The target is a DUF493 domain-containing protein from Ignavibacteriota, or possibly one domain of it: MIIGEGNKKPNIEYPCKWTFKVIGNDLEKMIAAMEEVSTGFDYEITSSNISKKGNYFSMNLIVLLNSDTERISIYNLLSERPCIKYIL

The starting design is a 91-residue helical minibinder: GDEDVIELFQEFRDAFTEELIEKLDEADDDDDDDDDLEKKFKEAAPEVVKEKLSPEEMIRLIEFMQSNPDEENFQIFADIIKYVLEKMLSG

Folding the sequences together gives this model.
């Protein structure tokens, strides 16, 4: 519900499939971390890019989310993993 | 609508990610300063912003990112996009 001064700000509407872009330096550990964090969710993991020297990988973690709380929880849990450098 | 700005965010993020992983490669082996993540965002983001976004799209993304204050990376991106937009308007 939008209440107030007639302003409407863009927000993420739920339920939705949200894509996390996960960047790190160890592909196998990154996939394992994404699977562990996403346990109990409807999710899909797809590959994206490898850096020119091969030191960094980007992956997509696509998760069916029901709330901002779930999105932020997954973000925080992923950020705790040493192999994951960025989550976008 | 909201779905349009999310698509715009995703397109920007994809382009930014490509630039970011190359910047990480360049820094990681020689002059590794890996404890300054905001610096790497600031190095990678401005060219992507200029190439991919119109001023209208920049404004829409800033509003979207600021409406999600718990997303730390969003606030960094919003600041960078605002900086680029201000530079474009000021000449």
């Amino acid at each position: 519900m939008i209440i107030g001064e007639g302003n409407k700000k863009p927000n993420i509407e739920y339920p939705c499939k949200w894509t996390f872009k996960v960047i790190g330096n160890d592909l196998e550990k990154m996939i394992a971390a994404m699977e562990e964090v996403s346990t109990g969710f409807d999710y899909e993991i797809t590959s994206s890019n490898i850096s020119k020297k091969g030191n960094y990988f980007s992956m997509n973690l696509i998760v069916l989310l029901n709330s901002d709380t779930e999105r932020i929880s997954i973000y925080n849990l992923l950020s705790e993993r040493p192999c994951i450098k960025y989550i976008l | 609508g909201d779905e349009d700005v999310i698509e715009l965010f995703q397109e920007f993020r994809d382009a930014f990610t490509e630039e970011l992983i190359e910047k990480l490669d360049e820094a990681d082996d020689d002059d590794d300063d890996d404890d300054d993540l905001e610096k790497k965002f600031k190095e990678a983001a401005p060219e992507v912003v200029k190439e991919k976004l119109s001023p209208e799209e920049m404004i829409r993304l800033i509003e979207f990112m600021q409406s999600n204050p718990d997303e730390e990376n969003f606030q960094i991106f919003a600041d960078i996009i605002k900086y680029v937009l201000e530079k474009m308007l000021s000449g």

The site spans target strands bearing Trp18, Lys21, Ile23, Tyr86 and Leu88, loops around Pro10 and Tyr56, and a helix presenting Arg71, Ile72 and Tyr75. Nothing here has been measured; every structure and outcome is a computed prediction. Each mutant is made from, and compared with, the best design so far, which we call the template.

Given Glu72Asn and Phe77Tyr, both in binder helix 4, the mutant is expected to equal the template in binding the target. Position 72 only grazes target Tyr75 with either side chain. Tyr77 largely gives up the packing of Phe77 against target Leu88, but binder Thr17 and Leu20 now reach that leucine, which may compensate. Neither mutation is kept.

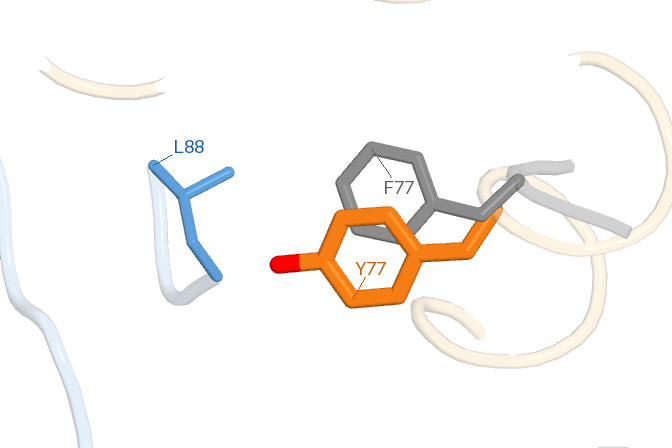
Phe77Tyr beside target Leu88, with the old side chain in gray, the new one in orange and the target in blue. These views use one predicted model apiece and draw its polar contacts as dashes; only those that persist from model to model count as bonds in the text.

In terms of predicted binding, Ser67Phe is neither a gain nor a loss. In helix 3, the serine brushes target Pro10 and Asn11, whereas the ring rests against target Lys9 and Pro10. Added contact does not automatically improve a design, and Ser67 stays.

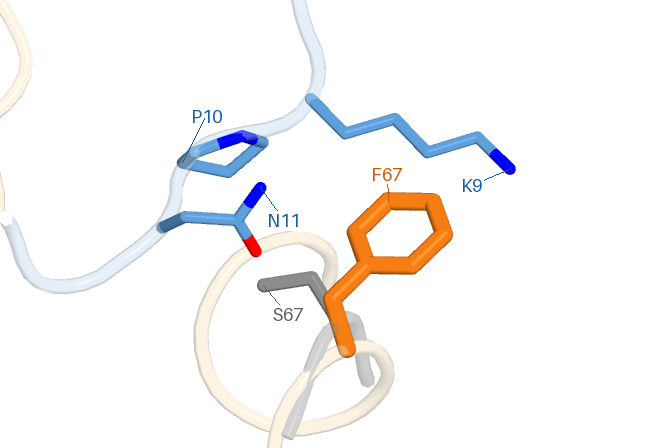
Ser67Phe with target Lys9, Pro10 and Asn11.

For Asp2Ser, the computed result is parity with the template. Asp2, in helix 1, lies against target Pro10 and near the like charge of target Glu13. Serine replaces that apparent repulsion with a hydrogen bond to Glu13 but loses the proline contact. The effects may cancel or simply be small, and the template is unchanged.

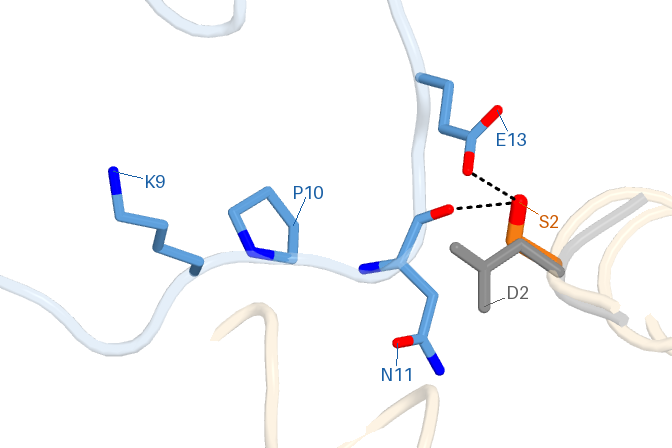
Asp2Ser with target Lys9, Pro10, Asn11 and Glu13.

Under Asp32Phe, predicted affinity holds steady. The aspartate, in the acidic loop after helix 1, has no lasting contact with the target, while phenylalanine lies against target Tyr56 and Lys85. Perhaps holding a flexible loop in place costs what the new packing earns. We keep Asp32.

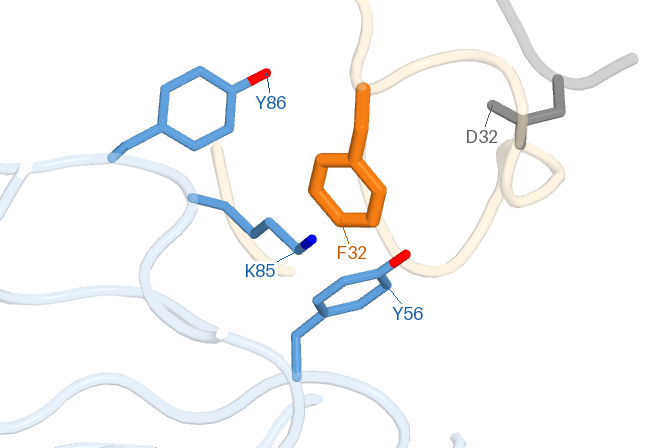
Asp32Phe with target Tyr56, Lys85 and Tyr86, the old binder laid onto the new pose.

If you make Leu24Ser and Phe64Gln together, predicted binding drops sharply. In the template, Leu24 of helix 1 sits against target Tyr56 and Tyr86, and Phe64 of helix 3 covers target Pro10 and Ile12. The mutant cannot be placed reliably on the target, so its contacts are unknown. Putting polar groups at two separate hydrophobic patches is the likely cause, though we cannot apportion the blame. Both mutations are discarded.

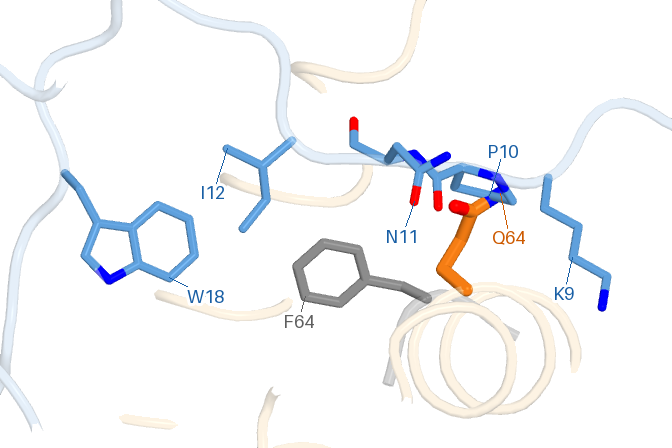
Phe64Gln near target Pro10, Ile12 and Trp18, the mutant laid onto the template's pose.

As for Glu63Met, it is modelled to bind much like the template. The glutamate in helix 3 only skims target Pro10, and methionine finds no steady partner. A hydrophobic side chain presumably offers little without a surface to cover, and it is not adopted.

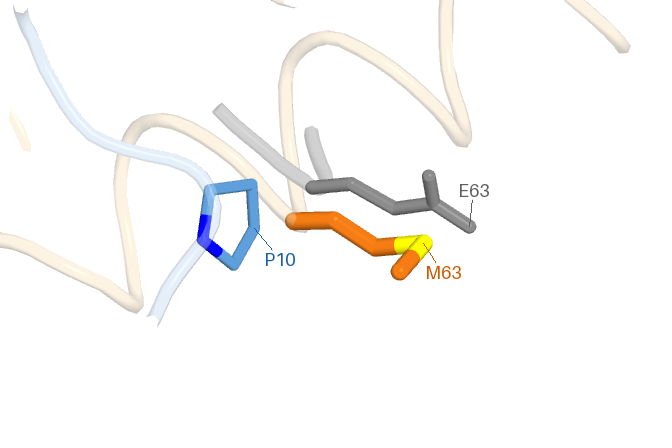
Glu63Met with target Pro10.

Given Thr17Val and Glu71Gln, the mutant is expected to match the template. Valine resembles threonine in shape and preserves the packing of helix 1 against target Lys21 and Ile23. In the loop before helix 4, Gln71 trades a salt bridge with target Arg71 for a hydrogen bond, and leans on target Ile72 and Tyr75. The pair is tolerated but not carried forward.

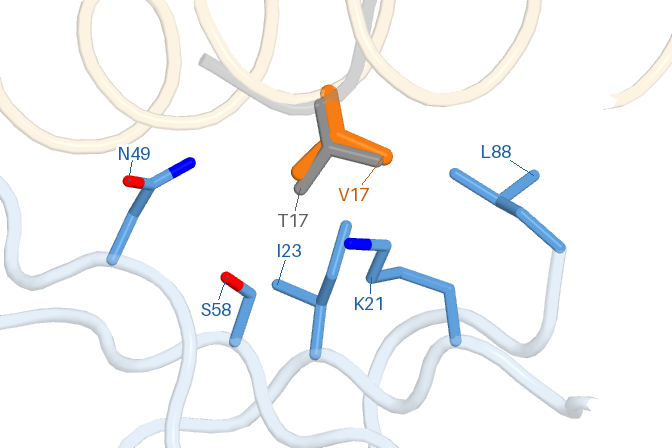
Thr17Val with target Lys21, Ile23, Asn49, Ser58 and Leu88.

In terms of predicted binding, Thr17Glu with Asp25Ile is a step backward. Both lie in helix 1. Glu17 gains a salt bridge to target Lys21 and hydrogen bonds to target Ser48 and Ser58. Ile25 touches target Ser51 and Lys52 but forfeits the aspartate's hydrogen bonds to target Ser51, Asn55 and the backbone of Lys52 and Lys53. Losing that network may be the cost, or partly burying a charge at 17 may be. The template stands.

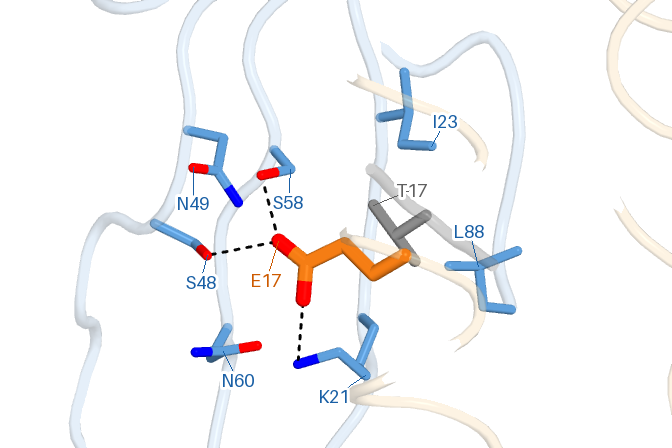
Thr17Glu among target residues including Lys21, Ser48, Ser58 and Leu88.

For Ile21Phe with Glu71Gln, the computed result is a gain in binding over the template. Ile21, in helix 1, already fits among target Ile23, Asn49, Ile50, Ser51 and Tyr56. Phenylalanine keeps these neighbours and reaches target Phe57 and Ser58, while binder Glu18 gains a hydrogen bond to target Asn49. Gln71 again exchanges the salt bridge to target Arg71 for a hydrogen bond, and touches target Tyr75. Since Glu71Gln brought no gain alongside Thr17Val, a better-filled pocket is the likelier explanation, but neither mutation is tested alone. This double mutant becomes the template.

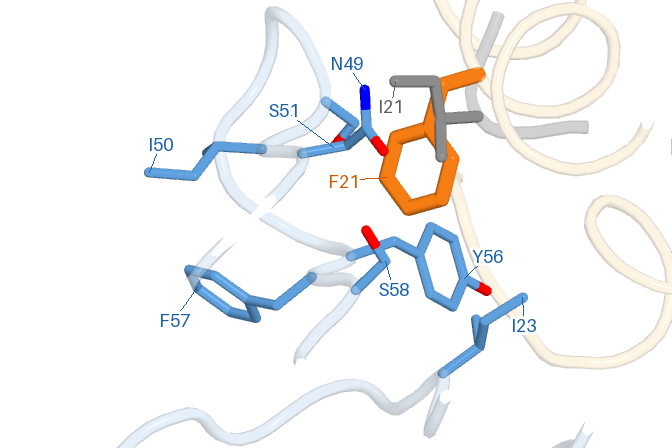
Ile21Phe among target residues including Ile23, Asn49, Tyr56, Phe57 and Ser58, the old binder laid onto the new pose.

Under Asp28Tyr and Phe74Lys, predicted affinity falls steeply. Loop position 28 swaps a backbone hydrogen bond with target Lys53 for packing against target Asn55 and Tyr56. In helix 4, Phe74 lightly touches target Trp18 and Arg71; lysine puts a positive charge beside that arginine, and binder Gln71 loses its hydrogen bond to it. Repulsion is a plausible cause, as is disturbed packing within the binder, but the loop mutation may also contribute. Neither is kept.

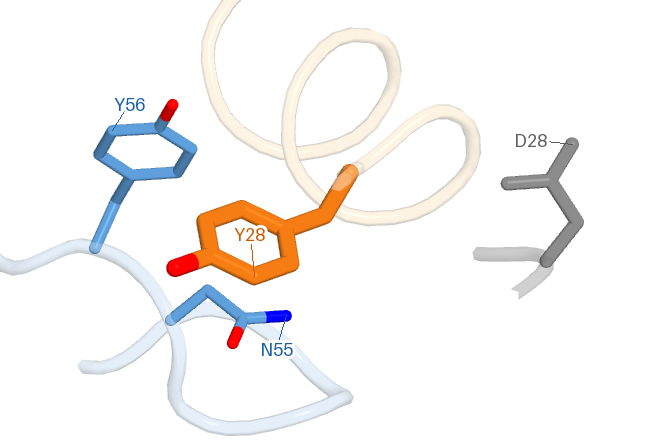
Asp28Tyr with target Asn55 and Tyr56, the old binder laid onto the new pose.

If you make Glu63Asn, predicted binding stays put. The glutamate has glancing contact with target Lys8 and Pro10, and asparagine only with Pro10. The negative charge seems to contribute little here, and the template is retained.

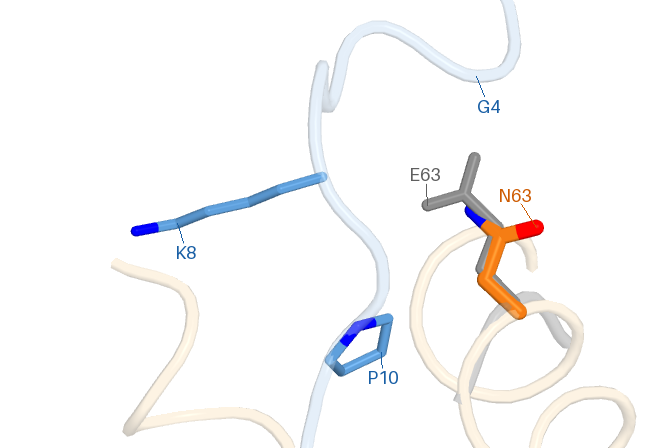
Glu63Asn with target Gly4, Lys8 and Pro10.

As for Ile59Glu with Glu63Gly, the mutant is modelled to bind about as well as the template. Position 59 makes no lasting target contact before or after, and Gly63 merely brushes target Pro10. Even these drastic substitutions in helix 3 pass unnoticed, probably because they lie at the margin of the interface. Neither goes forward.

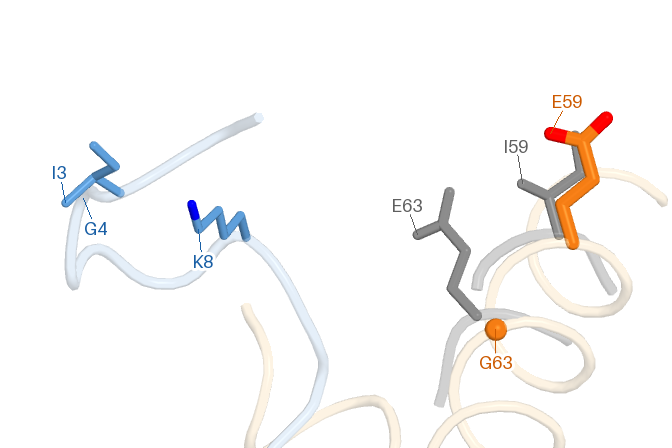
Glu63Gly and Ile59Glu with target Ile3, Gly4 and Lys8.

Given Arg13Lys and Asp70Glu, binding is expected to equal that of the template. In helix 1, lysine keeps the arginine's hydrogen bond to the backbone of target Thr19 and adds one to that of target Leu88, though it loses packing against target Thr19 and Lys21. Either acid at loop position 70 rests on target Ile72. Preserving the charges and main contacts appears sufficient, and we stay with the template.

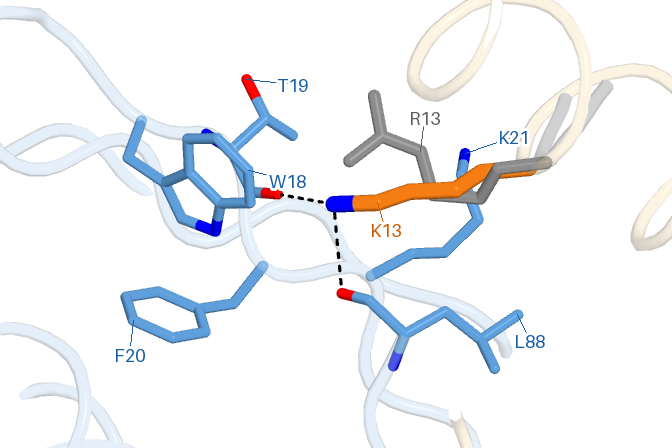
Arg13Lys with target Trp18, Thr19, Phe20, Lys21 and Leu88.

In terms of predicted binding, Phe21Gln is a step back from the template. Of the pocket that the ring occupied, glutamine engages only target Asn49, by packing and a hydrogen bond, and binder Glu18 loses its own bond to that residue. This single mutation shows that position 21 matters, and suggests that a polar contact cannot replace broad nonpolar packing there. Phe21 remains.

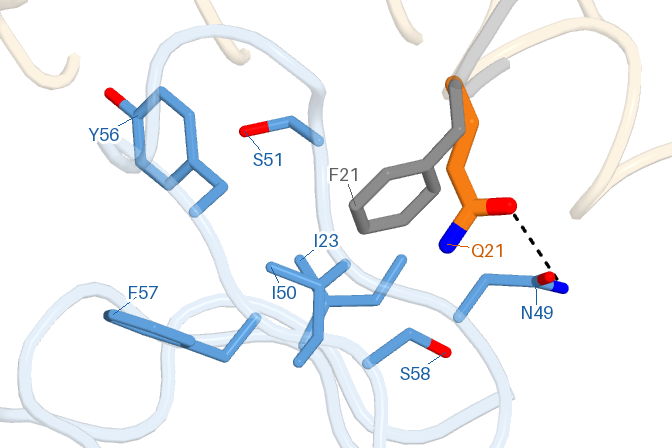
Phe21Gln with target Ile23, Asn49, Ile50, Ser51, Tyr56, Phe57 and Ser58.

For Asp33Ser, computed binding is on a par with the template. Both residues at this loop position make a backbone hydrogen bond with target Tyr56, an interaction that apparently does not need the acidic side chain. Asp33 is kept.

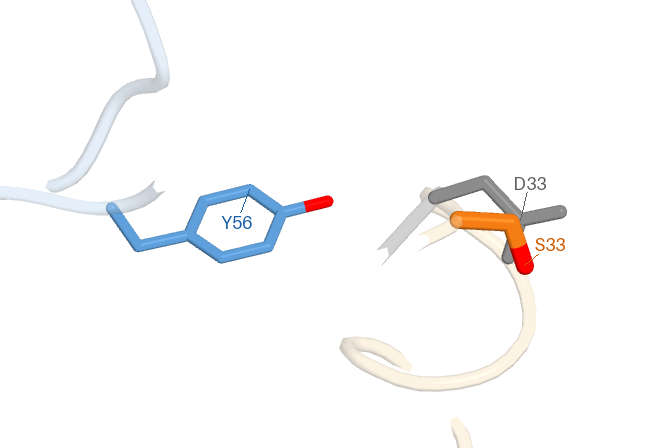
Asp33Ser with target Tyr56.

Under Ala27Glu, modelled affinity is essentially unchanged. The loop alanine scarcely reaches target Lys53, while glutamate makes a backbone hydrogen bond with it. Binder Asp25 also shifts its hydrogen bonding from target Lys52 to Ser51 and Lys53. These polar arrangements may be roughly equivalent, and the mutation is left behind.

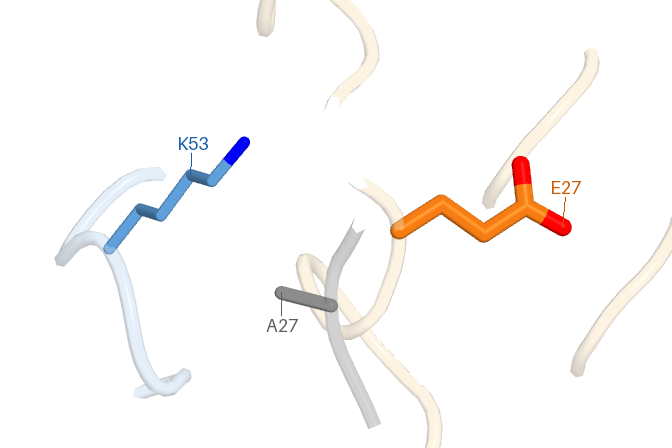
Ala27Glu with target Lys53.

If you make Asn68Leu, predicted binding goes up. In the loop after helix 3, asparagine hydrogen-bonds to target Arg71; leucine instead settles against target Ile12 and Trp18. Binder Asp70 now forms a salt bridge with that arginine, and binder Arg13 regains a hydrogen bond to the backbone of target Leu88. Meanwhile, binder Ile6 and Phe64 lose contact with target Ile12, and binder Phe9 with target Trp18. Leucine probably covers this hydrophobic patch more effectively, while the arginine still has a polar partner. The mutation is kept.

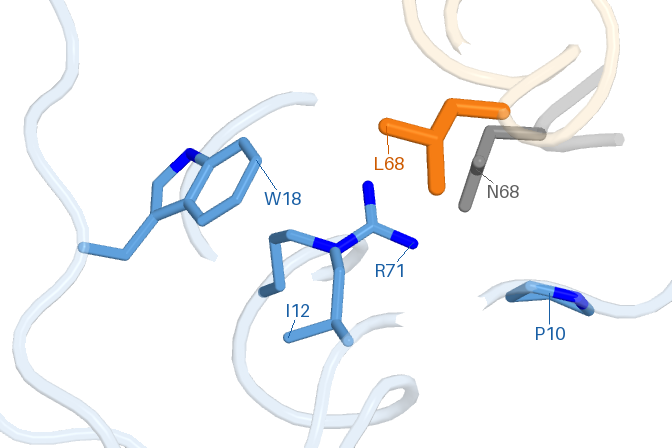
Asn68Leu with target Pro10, Ile12, Trp18 and Arg71.

The best design overall therefore carries Ile21Phe, Asn68Leu and Glu71Gln. Its interface is modelled with confidence, and it is predicted to bind far better than the starting design.

Its sequence is: GDEDVIELFQEFRDAFTEELFEKLDEADDDDDDDDDLEKKFKEAAPEVVKEKLSPEEMIRLIEFMQSLPDQENFQIFADIIKYVLEKMLSG

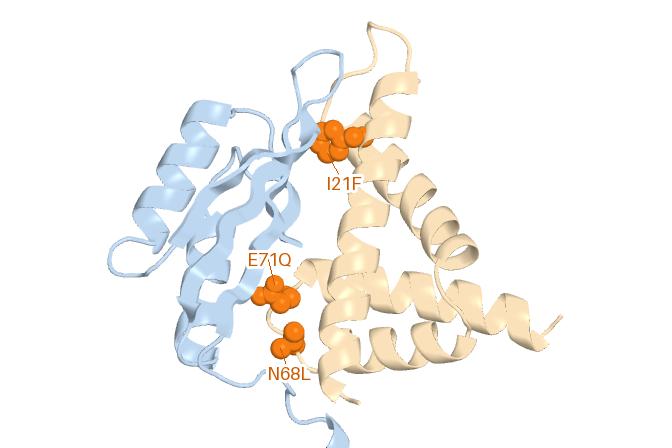
The final complex, with the target in pale blue, the binder in pale orange and the side chains changed by Ile21Phe, Asn68Leu and Glu71Gln as orange spheres.

For this target, the predictions favor well-placed hydrophobic side chains. Binder position 21 does best with an aromatic ring in the pocket around target Ile23, Asn49 and Tyr56, and position 68 prefers leucine to asparagine beside target Ile12 and Trp18. Binder Leu24 and Phe64 are worth preserving, although they are tested only as a pair. In the final model, binder Phe16, Phe74 and Phe77 also surround target Leu88.

Polar contacts frame this packing: a basic side chain at binder position 13 reaches the target backbone, binder Asp14 pairs with target Lys21, binder Asp25 meets the target's Lys52 loop, and binder Asp70 pairs with target Arg71. The mutations tried at binder positions 2, 27, 32, 33, 59, 63 and 67 make little predicted difference, even when they add contacts. The predictions disfavor glutamine in place of the ring at 21 and, on the weaker evidence of double mutants, polar residues at 24 and 64, glutamate at 17 with isoleucine at 25, and tyrosine at 28 with a positive charge at 74 beside target Arg71.